Shaping an antibody Fv against an acylphosphatase

The target is an acylphosphatase from Planctomycetota: MFAVQVRYYGRVQGVGFRATARDTARGFKLGGWVRNEPDGTVLLHAQGPESEVEAFLADLHERMSRFITREERTSVAASDKFSSRFEILR

The starting antibody Fv is: VH: QVQLQQSGPELVKPGASVKMSCKASGYTFKKYAMGWVKQRTGQGLEWIGEIYPGEGITYYNEKFKDKATLTADKSSNTAYMQLSSLTSEDSAVYFCARRDPGDHNAMGYWGQGTTVTVSS VL: DIELTQSPASLSASVGETVTITCRASGNINKFLAWYQQKQGKSPQLLVYKASKLADGVPSRFSGSGSGTQYSLKINSLQPEDFGSYYCQHWFGYDPPTFGGGTKLEIK

Folding the sequences together gives this model.
Amino acid sequence: MFAVQVRYYGRVQGVGFRATARDTARGFKLGGWVRNEPDGTVLLHAQGPESEVEAFLADLHERMSRFITREERTSVAASDKFSSRFEILR
Amino acid sequence: QVQLQQSGPELVKPGASVKMSCKASGYTFKKYAMGWVKQRTGQGLEWIGEIYPGEGITYYNEKFKDKATLTADKSSNTAYMQLSSLTSEDSAVYFCARRDPGDHNAMGYWGQGTTVTVSS
Amino acid sequence: DIELTQSPASLSASVGETVTITCRASGNINKFLAWYQQKQGKSPQLLVYKASKLADGVPSRFSGSGSGTQYSLKINSLQPEDFGSYYCQHWFGYDPPTFGGGTKLEIK
Repeated sequence: MFAVQVRYYGRVQGVGFRATARDTARGFKLGGWVRNEPDGTVLLHAQGPESEVEAFLADLHERMSRFITREERTSVAASDKFSSRFEILR
Repeated sequence: QVQLQQSGPELVKPGASVKMSCKASGYTFKKYAMGWVKQRTGQGLEWIGEIYPGEGITYYNEKFKDKATLTADKSSNTAYMQLSSLTSEDSAVYFCARRDPGDHNAMGYWGQGTTVTVSS
Repeated sequence: DIELTQSPASLSASVGETVTITCRASGNINKFLAWYQQKQGKSPQLLVYKASKLADGVPSRFSGSGSGTQYSLKINSLQPEDFGSYYCQHWFGYDPPTFGGGTKLEIK
């Protein structure tokens, strides 16, 4: 199972980022989560078929690019939790 | 360039099973989902399900989960669909179609269809 | 399940006319909508994806638009090869992607 985490920097909190990520994710066969971080960044986890995850990240970037100044992507181990649904975490 | 060649028409009896094929060429077979669509004569389109040949992951429309079984053989670049316990309601044209979540996020390339006729 | 309602179900038009086909979703599908053309006896062909993006090789007289629950396919200056059936399809949510019921476009 392909899995990545992405940390988004910029004006990414308070702009509908998490809701946009959740709604965008529903167009792809993947699971994961997104949350605001105390340092002002947004952290996102996505897992599923590689083609789905890559397409989701590209679509989300296109939608939110004007708020993102930098993103950091890390390969991670897939999780049994959040395997089929994408949720906002608090 | 991208081509999906489906197996020929099938004339089958009620209660039997049929397995049809979809041979892919012109792209990396394991990188894209292969979807399957039903069309009864003069009717619209119904999505049956899809398979990711690289991971072996399948997704089914609940309506078809007990009717259709999707498989793939990476060594021959061929996807298969088996229909079980055939009835007259299964008489239709069945298409395979490649889905690219990236550029298209839709079914961009279609096979020519396999006609299944269920008759007694 | 998200249902797609296409209208009209059938349409007669002349070469050179401009037509619009609509697709209404029972819930927000966030532009995850595609349009296909199917000529009699042939496989469907992708025209538009993500509501408004043209597939490769599709003439610019085709255009898609919409958001939320309301989507349209517009065909400017109809050509003889444009007659056939048109279907919308969504790819949104945890339910299976569904197709609209189709629109048959006939020559007047």

HC and LC mark the binder's heavy and light chains, numbered sequentially along each chain. All structures and binding effects here are computed predictions, and none is measured.

The site combines helices and loops. At the start, the HC loops meet target Lys29 and Pro49 through Glu52, while the LC loops cover target Arg26 through Lys29 and reach Asp59, Arg85 and Phe86. Each candidate is built from and compared with the reference, the best design so far.

Problem. Is a candidate with HC lysine 31 to arginine, tyrosine 52 to arginine and glycine 102 to glutamine a poorer binder than the reference?

Solution. Yes, it is predicted to be far poorer. HC Tyr52 lies against target Pro49 and hydrogen bonds to Glu52, whereas the other two positions only graze the target. Losing the ring may matter most, but the candidate cannot be placed reliably.

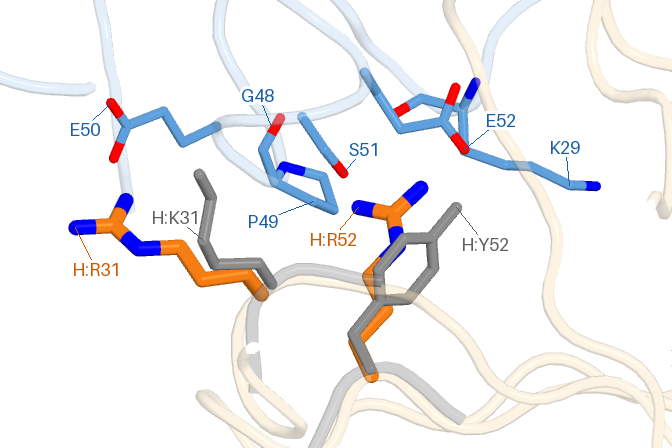
HC tyrosine 52 and lysine 31 to arginine, overlaid on the reference pose, with old side chains gray, new ones orange and target residues, including Pro49 and Glu52, blue. Throughout, dashed lines are the polar contacts of just the one model drawn; the text follows the consensus of the predictions, so the two can differ.

Problem. Is HC isoleucine 57 to valine harmful or helpful to the complex?

Solution. Neither; it is modelled as roughly neutral. The shorter side chain loses its packing against target Pro49, which suggests that this contact contributes little here.

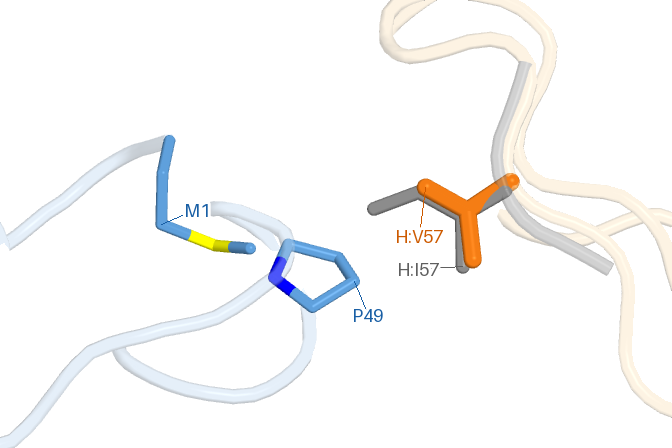
HC isoleucine 57 to valine, near target Met1 and Pro49.

Problem. If HC arginine 99 to isoleucine goes in, is the complex more or less stable?

Solution. Far less stable, by prediction, with no dependable pose. Arg99, in the third HC loop, forms a salt bridge with target Glu52. Isoleucine offers neither its charge nor its reach, and either loss could matter.

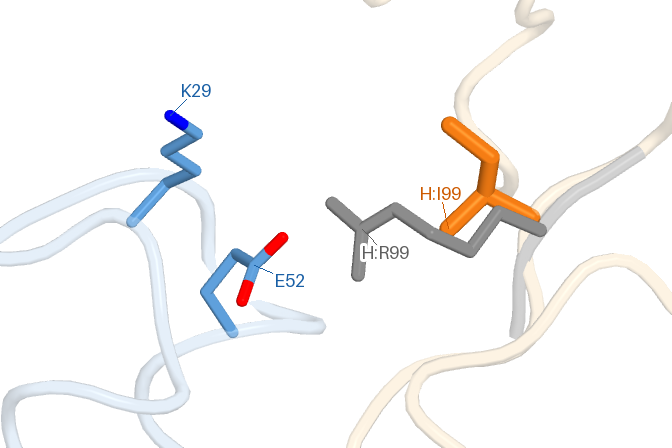
HC arginine 99 to isoleucine, overlaid on the reference pose near target Lys29 and Glu52.

Problem. How does LC phenylalanine 32 to tyrosine change affinity?

Solution. It probably leaves predicted affinity unchanged. The ring stays against target Gly27 and gives up Phe28, apparently at little cost.

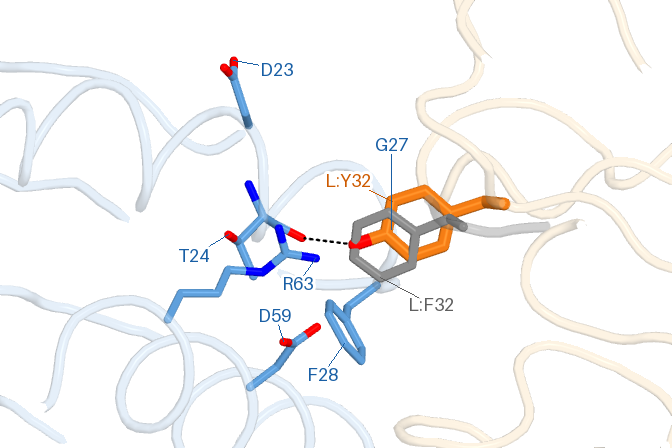
LC phenylalanine 32 to tyrosine, near target Gly27 and Phe28.

Problem. Would a candidate with HC isoleucine 57 to methionine bind less well than the reference?

Solution. No, it is expected to bind about as well. One hydrophobic side chain takes over from another against target Pro49.

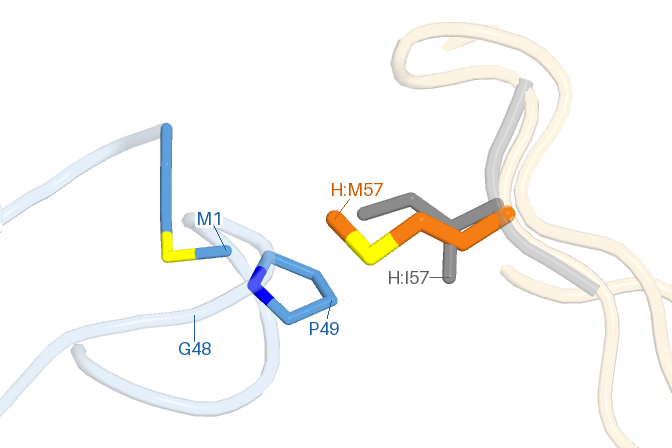
HC isoleucine 57 to methionine, near target Met1 and Pro49.

Problem. Do HC tyrosine 52 to phenylalanine and LC phenylalanine 32 to tyrosine, lysine 50 to aspartate and tyrosine 94 to isoleucine make a poorer binder?

Solution. No, an equivalent one in the model. The binder shifts: LC positions 32 and 50 disengage, ending the salt bridge to target Asp59, and LC position 94 leaves target Arg85 and Phe86. Possibly in compensation, target Lys29 gains packing from HC Phe52 and LC Ile94 and a salt bridge with HC Glu50. The starting design remains the reference.

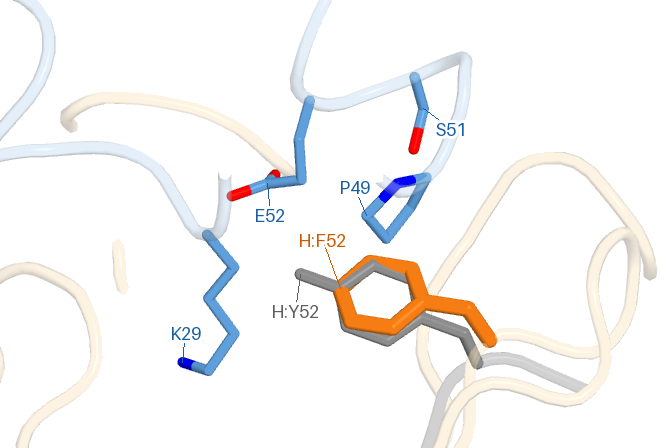
HC tyrosine 52 to phenylalanine, near target Lys29, Pro49 and Glu52.

Problem. Is HC proline 101 to histidine harmful or helpful?

Solution. Helpful, with a large predicted gain. Proline rests on target Ser51 and Glu52; histidine instead meets Phe28 and Ala55, a nonpolar patch that plausibly suits its flat ring. The pose moves, pairing HC Glu50 with target Lys29 while the LC loses contacts with target Arg26 and Asp59. This candidate becomes the reference.

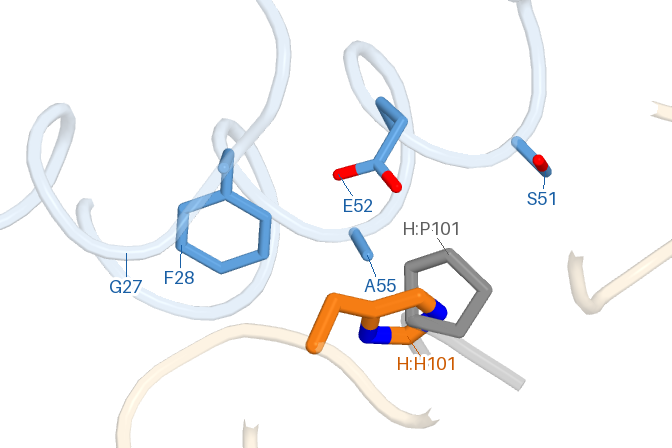
HC proline 101 to histidine, near target Phe28, Glu52 and Ala55.

Problem. With HC glutamate 55 to aspartate, LC asparagine 30 to phenylalanine and LC tyrosine 94 to glycine, is the complex more or less stable?

Solution. More stable, as computed. HC Asp55 keeps the hydrogen bond to the backbone of target Glu50 without crowding its negative charge. LC Phe30 packs against target Arg26, which asparagine only brushes, and LC Phe92 rejoins it there. These gains seem to outweigh losing the HC Glu50 salt bridge and the hold of LC Tyr94 around target Leu30 and Ser84. All three replacements carry forward.

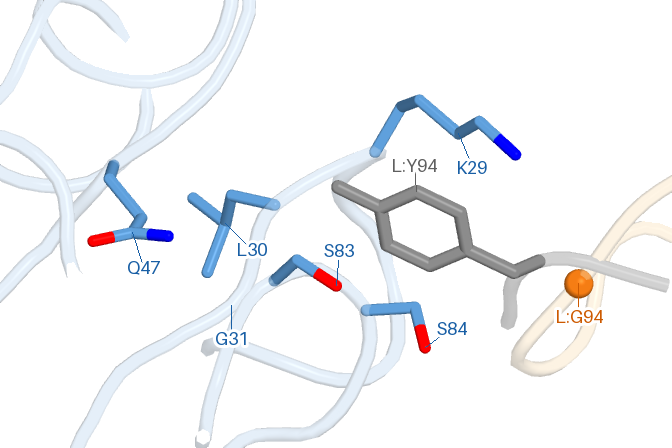
LC tyrosine 94 to glycine, near target Lys29, Leu30 and Ser84.

Problem. How do HC tyrosine 52 to phenylalanine and alanine 106 to arginine, with LC tryptophan 91 to isoleucine and phenylalanine 92 to methionine, change affinity?

Solution. They probably raise it, according to the prediction. HC Phe52 keeps the packing against target Lys29, Pro49 and Glu52 but has no hydroxyl to offer Glu52, which now hydrogen bonds with HC His101. LC Met92 maintains contact with target Arg26, while HC Arg106 and LC Ile91 make no lasting contact. No replacement can be credited alone, and all four enter the reference.

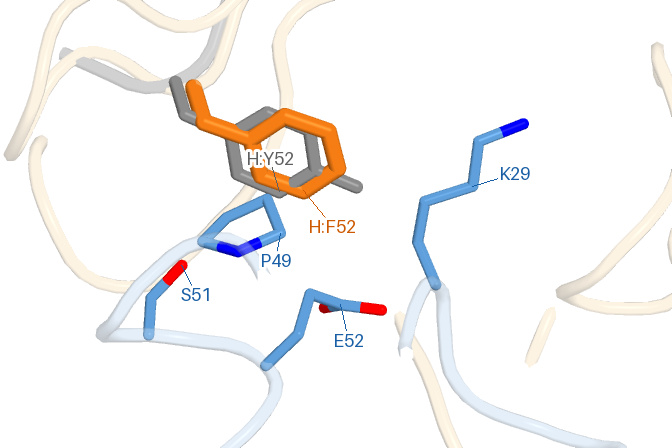
HC tyrosine 52 to phenylalanine, beside target Lys29, Pro49 and Glu52.

Problem. Would a candidate with HC arginine 99 to histidine, LC glycine 93 to glutamate and LC glycine 94 to arginine bind less well?

Solution. Yes, far less well in the model. LC Glu93 keeps the backbone hydrogen bond to target Arg26, and LC Arg94 reaches target Ser84. However, the salt bridge to target Glu52 disappears and HC His101 leaves target Phe28 and Ala55, so the damage plausibly lies in the third HC loop.

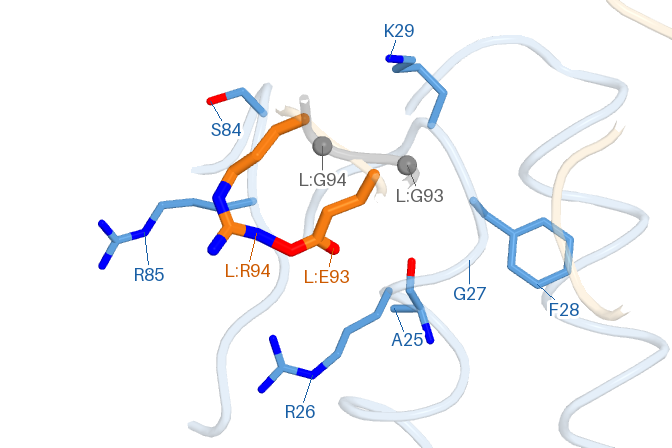
LC glycine 93 to glutamate and glycine 94 to arginine, near target Arg26, Lys29 and Ser84.

Problem. Do HC phenylalanine 52 to tyrosine and tyrosine 59 to isoleucine, with LC phenylalanine 30 to lysine and glycine 93 to glutamate, make a poorer binder?

Solution. Yes, a far poorer one by prediction, with no trustworthy pose. The HC Tyr59 ring against target Lys29 is gone, and LC Lys30 could repel target Arg26 where phenylalanine packs against it. Both explanations are conjecture.

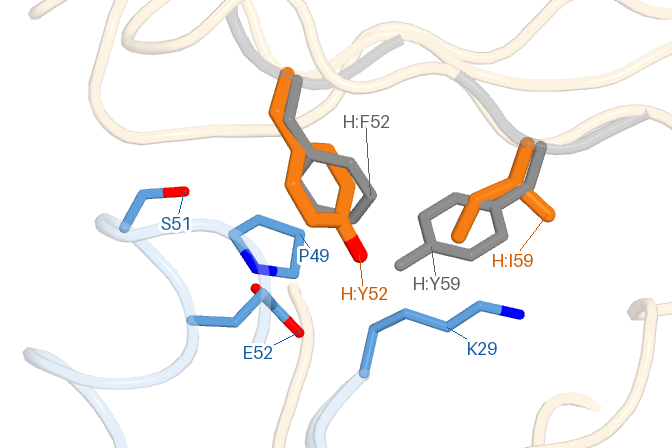
HC phenylalanine 52 to tyrosine and tyrosine 59 to isoleucine, overlaid on the reference pose near target Lys29 and Pro49.

Problem. Are HC lysine 30 to aspartate, aspartate 103 to asparagine and asparagine 105 to histidine, with LC glycine 94 to glutamine, harmful or helpful?

Solution. Harmful, the model indicates. HC position 103 trades a salt bridge with target Arg63 for a hydrogen bond to Asp59, HC His101 loses its contacts, and HC Arg99 nears the like charge of target Lys29. Gains such as HC His105 packing against target Phe28 and LC Gln94 bonding to the target Leu30 backbone apparently cannot compensate.

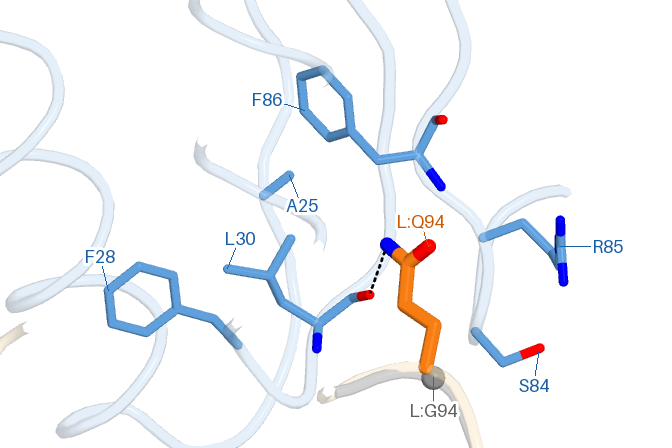
LC glycine 94 to glutamine, near target Phe28, Leu30 and Ser84.

Problem. If HC glutamate 50 to aspartate goes in, is the complex more or less stable?

Solution. About equally stable, as computed, so the reference stands. A faint contact with target Lys29 vanishes. HC Arg99 also loses its salt bridge to target Glu52, while HC His101 packs against that glutamate. The bridge alone therefore may not explain the value of the arginine.

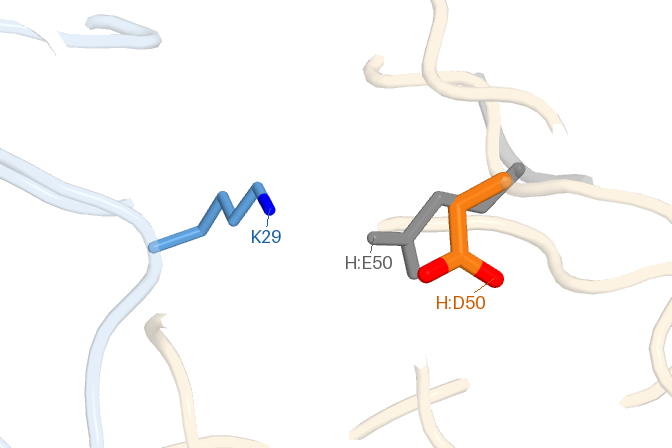
HC glutamate 50 to aspartate, near target Lys29.

Problem. How do HC isoleucine 57 to valine and LC phenylalanine 30 to methionine, phenylalanine 32 to tyrosine and glycine 93 to arginine change affinity?

Solution. They probably lower predicted affinity sharply, and the pose is unresolved. The valine and tyrosine are each tolerated in the starting design, so suspicion falls on the other two. One removes a ring from target Arg26, and the other adds bulk and positive charge where the LC backbone bonds to it.

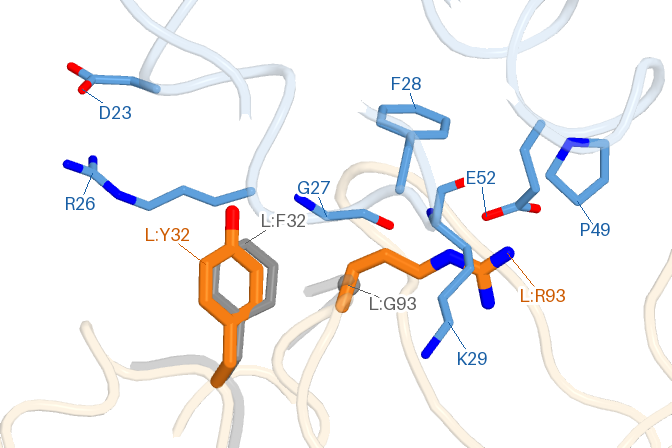
LC glycine 93 to arginine and phenylalanine 32 to tyrosine, overlaid on the reference pose near target Arg26 and Gly27.

Problem. Would a candidate with HC phenylalanine 52 to methionine and LC phenylalanine 30 to leucine, phenylalanine 32 to asparagine and glycine 93 to tyrosine bind less well?

Solution. Yes, it is expected to bind far less well. Rings are removed both at target Pro49 and at Arg26 and Gly27. Flat packing surfaces may be needed there, though no reliable pose is available to show it.

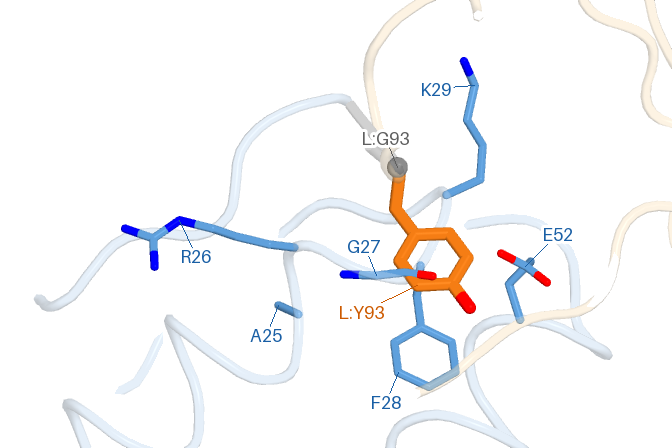
LC glycine 93 to tyrosine, overlaid on the reference pose near target Arg26 and Gly27.

Problem. Do HC isoleucine 57 to proline, arginine 99 to serine, glycine 102 to alanine and asparagine 105 to proline make a poorer binder?

Solution. Yes, a far poorer one in the model, and its placement is uncertain. In the reference, HC Gly102 and Asn105 hydrogen bond to the backbone of target Gly27. Proline cannot donate such a bond and may distort either loop, while serine cannot form the salt bridge to target Glu52.

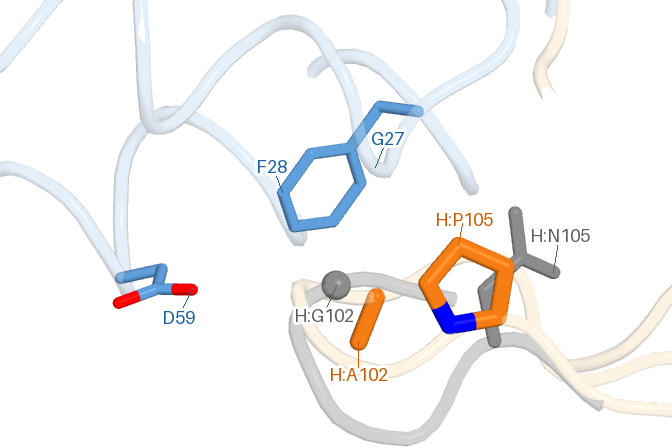
HC glycine 102 to alanine and asparagine 105 to proline, overlaid on the reference pose near target Gly27 and Phe28.

Problem. Are HC phenylalanine 52 to leucine, isoleucine 57 to tryptophan, tyrosine 59 to glutamate and histidine 101 to tyrosine harmful or helpful?

Solution. Very harmful, by prediction. HC Leu52 retains only target Pro49, and HC Tyr101 loses target Ala55. Target Glu52 is left without its hydrogen bond and salt bridge from the third HC loop. A new salt bridge between HC Glu59 and target Lys29 seems too little in return.

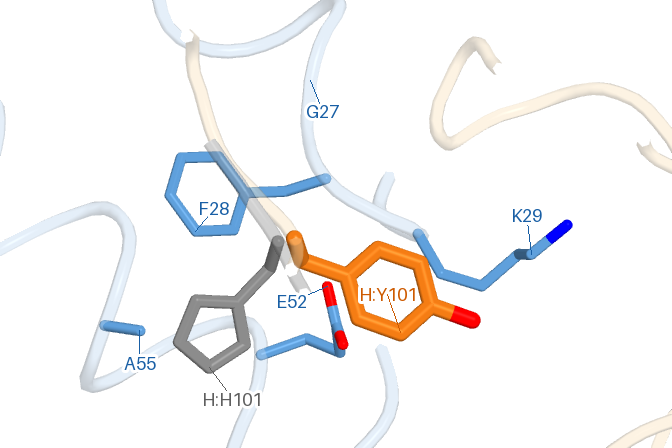
HC histidine 101 to tyrosine, near target Phe28, Glu52 and Ala55.

Problem. With HC lysine 30 to valine, aspartate 55 to tyrosine, glycine 102 to serine and aspartate 103 to threonine, is the complex more or less stable?

Solution. Far less stable, as computed. HC Tyr55 keeps the bond to the target Glu50 backbone, but HC Ser102 loses target Gly27 and HC Thr103 cannot pair with target Arg63. The binder shifts, and HC His104 takes over target Phe28 and Glu52 from HC His101, apparently a poorer arrangement.

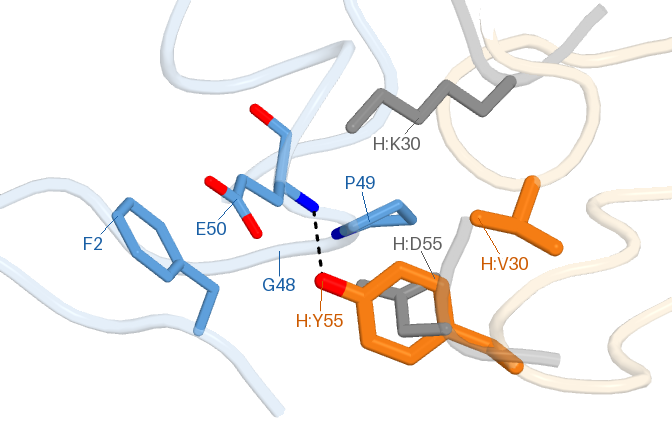
HC aspartate 55 to tyrosine and lysine 30 to valine, near target Pro49 and Glu50.

The best design carries HC Phe52, Asp55, His101 and Arg106 with LC Phe30, Ile91, Met92 and Gly94, and is predicted to bind far better than the start: VH: QVQLQQSGPELVKPGASVKMSCKASGYTFKKYAMGWVKQRTGQGLEWIGEIFPGDGITYYNEKFKDKATLTADKSSNTAYMQLSSLTSEDSAVYFCARRDHGDHNRMGYWGQGTTVTVSS VL: DIELTQSPASLSASVGETVTITCRASGNIFKFLAWYQQKQGKSPQLLVYKASKLADGVPSRFSGSGSGTQYSLKINSLQPEDFGSYYCQHIMGGDPPTFGGGTKLEIK

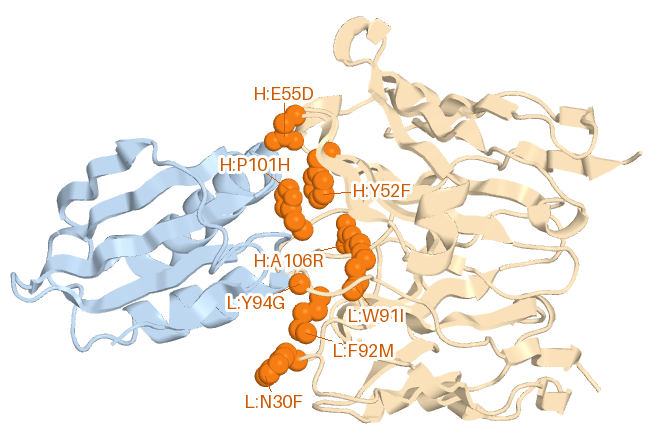
The whole final complex, with the target pale blue, the binder pale orange and side chains that differ from the start as orange spheres.

What does this target want from a binder? The predictions favor, above all, a well-seated third HC loop. Histidine at 101, the only gain traced to a single replacement, packs against target Phe28 and Ala55 and hydrogen bonds to Glu52. Around it, they favor HC Arg99 facing target Glu52, HC Asp103 facing target Arg63, and HC Gly102 and Asn105 bonding to the target Gly27 backbone.

On evidence from grouped replacements, they also favor aromatic rings at HC 52 and 59 around target Lys29 and Pro49, and a short acid at HC 55 for the target Glu50 backbone. Around target Arg26, they favor rings at LC 30 and 32, a hydrophobic side chain at LC 92 and glycine at LC 93. HC 57 accepts isoleucine, valine or methionine, at least in the starting design.

The predictions disfavor replacing HC Arg99, and combinations that strip away those rings, add positive charge beside target Arg26, or gain contacts elsewhere while unseating HC His101.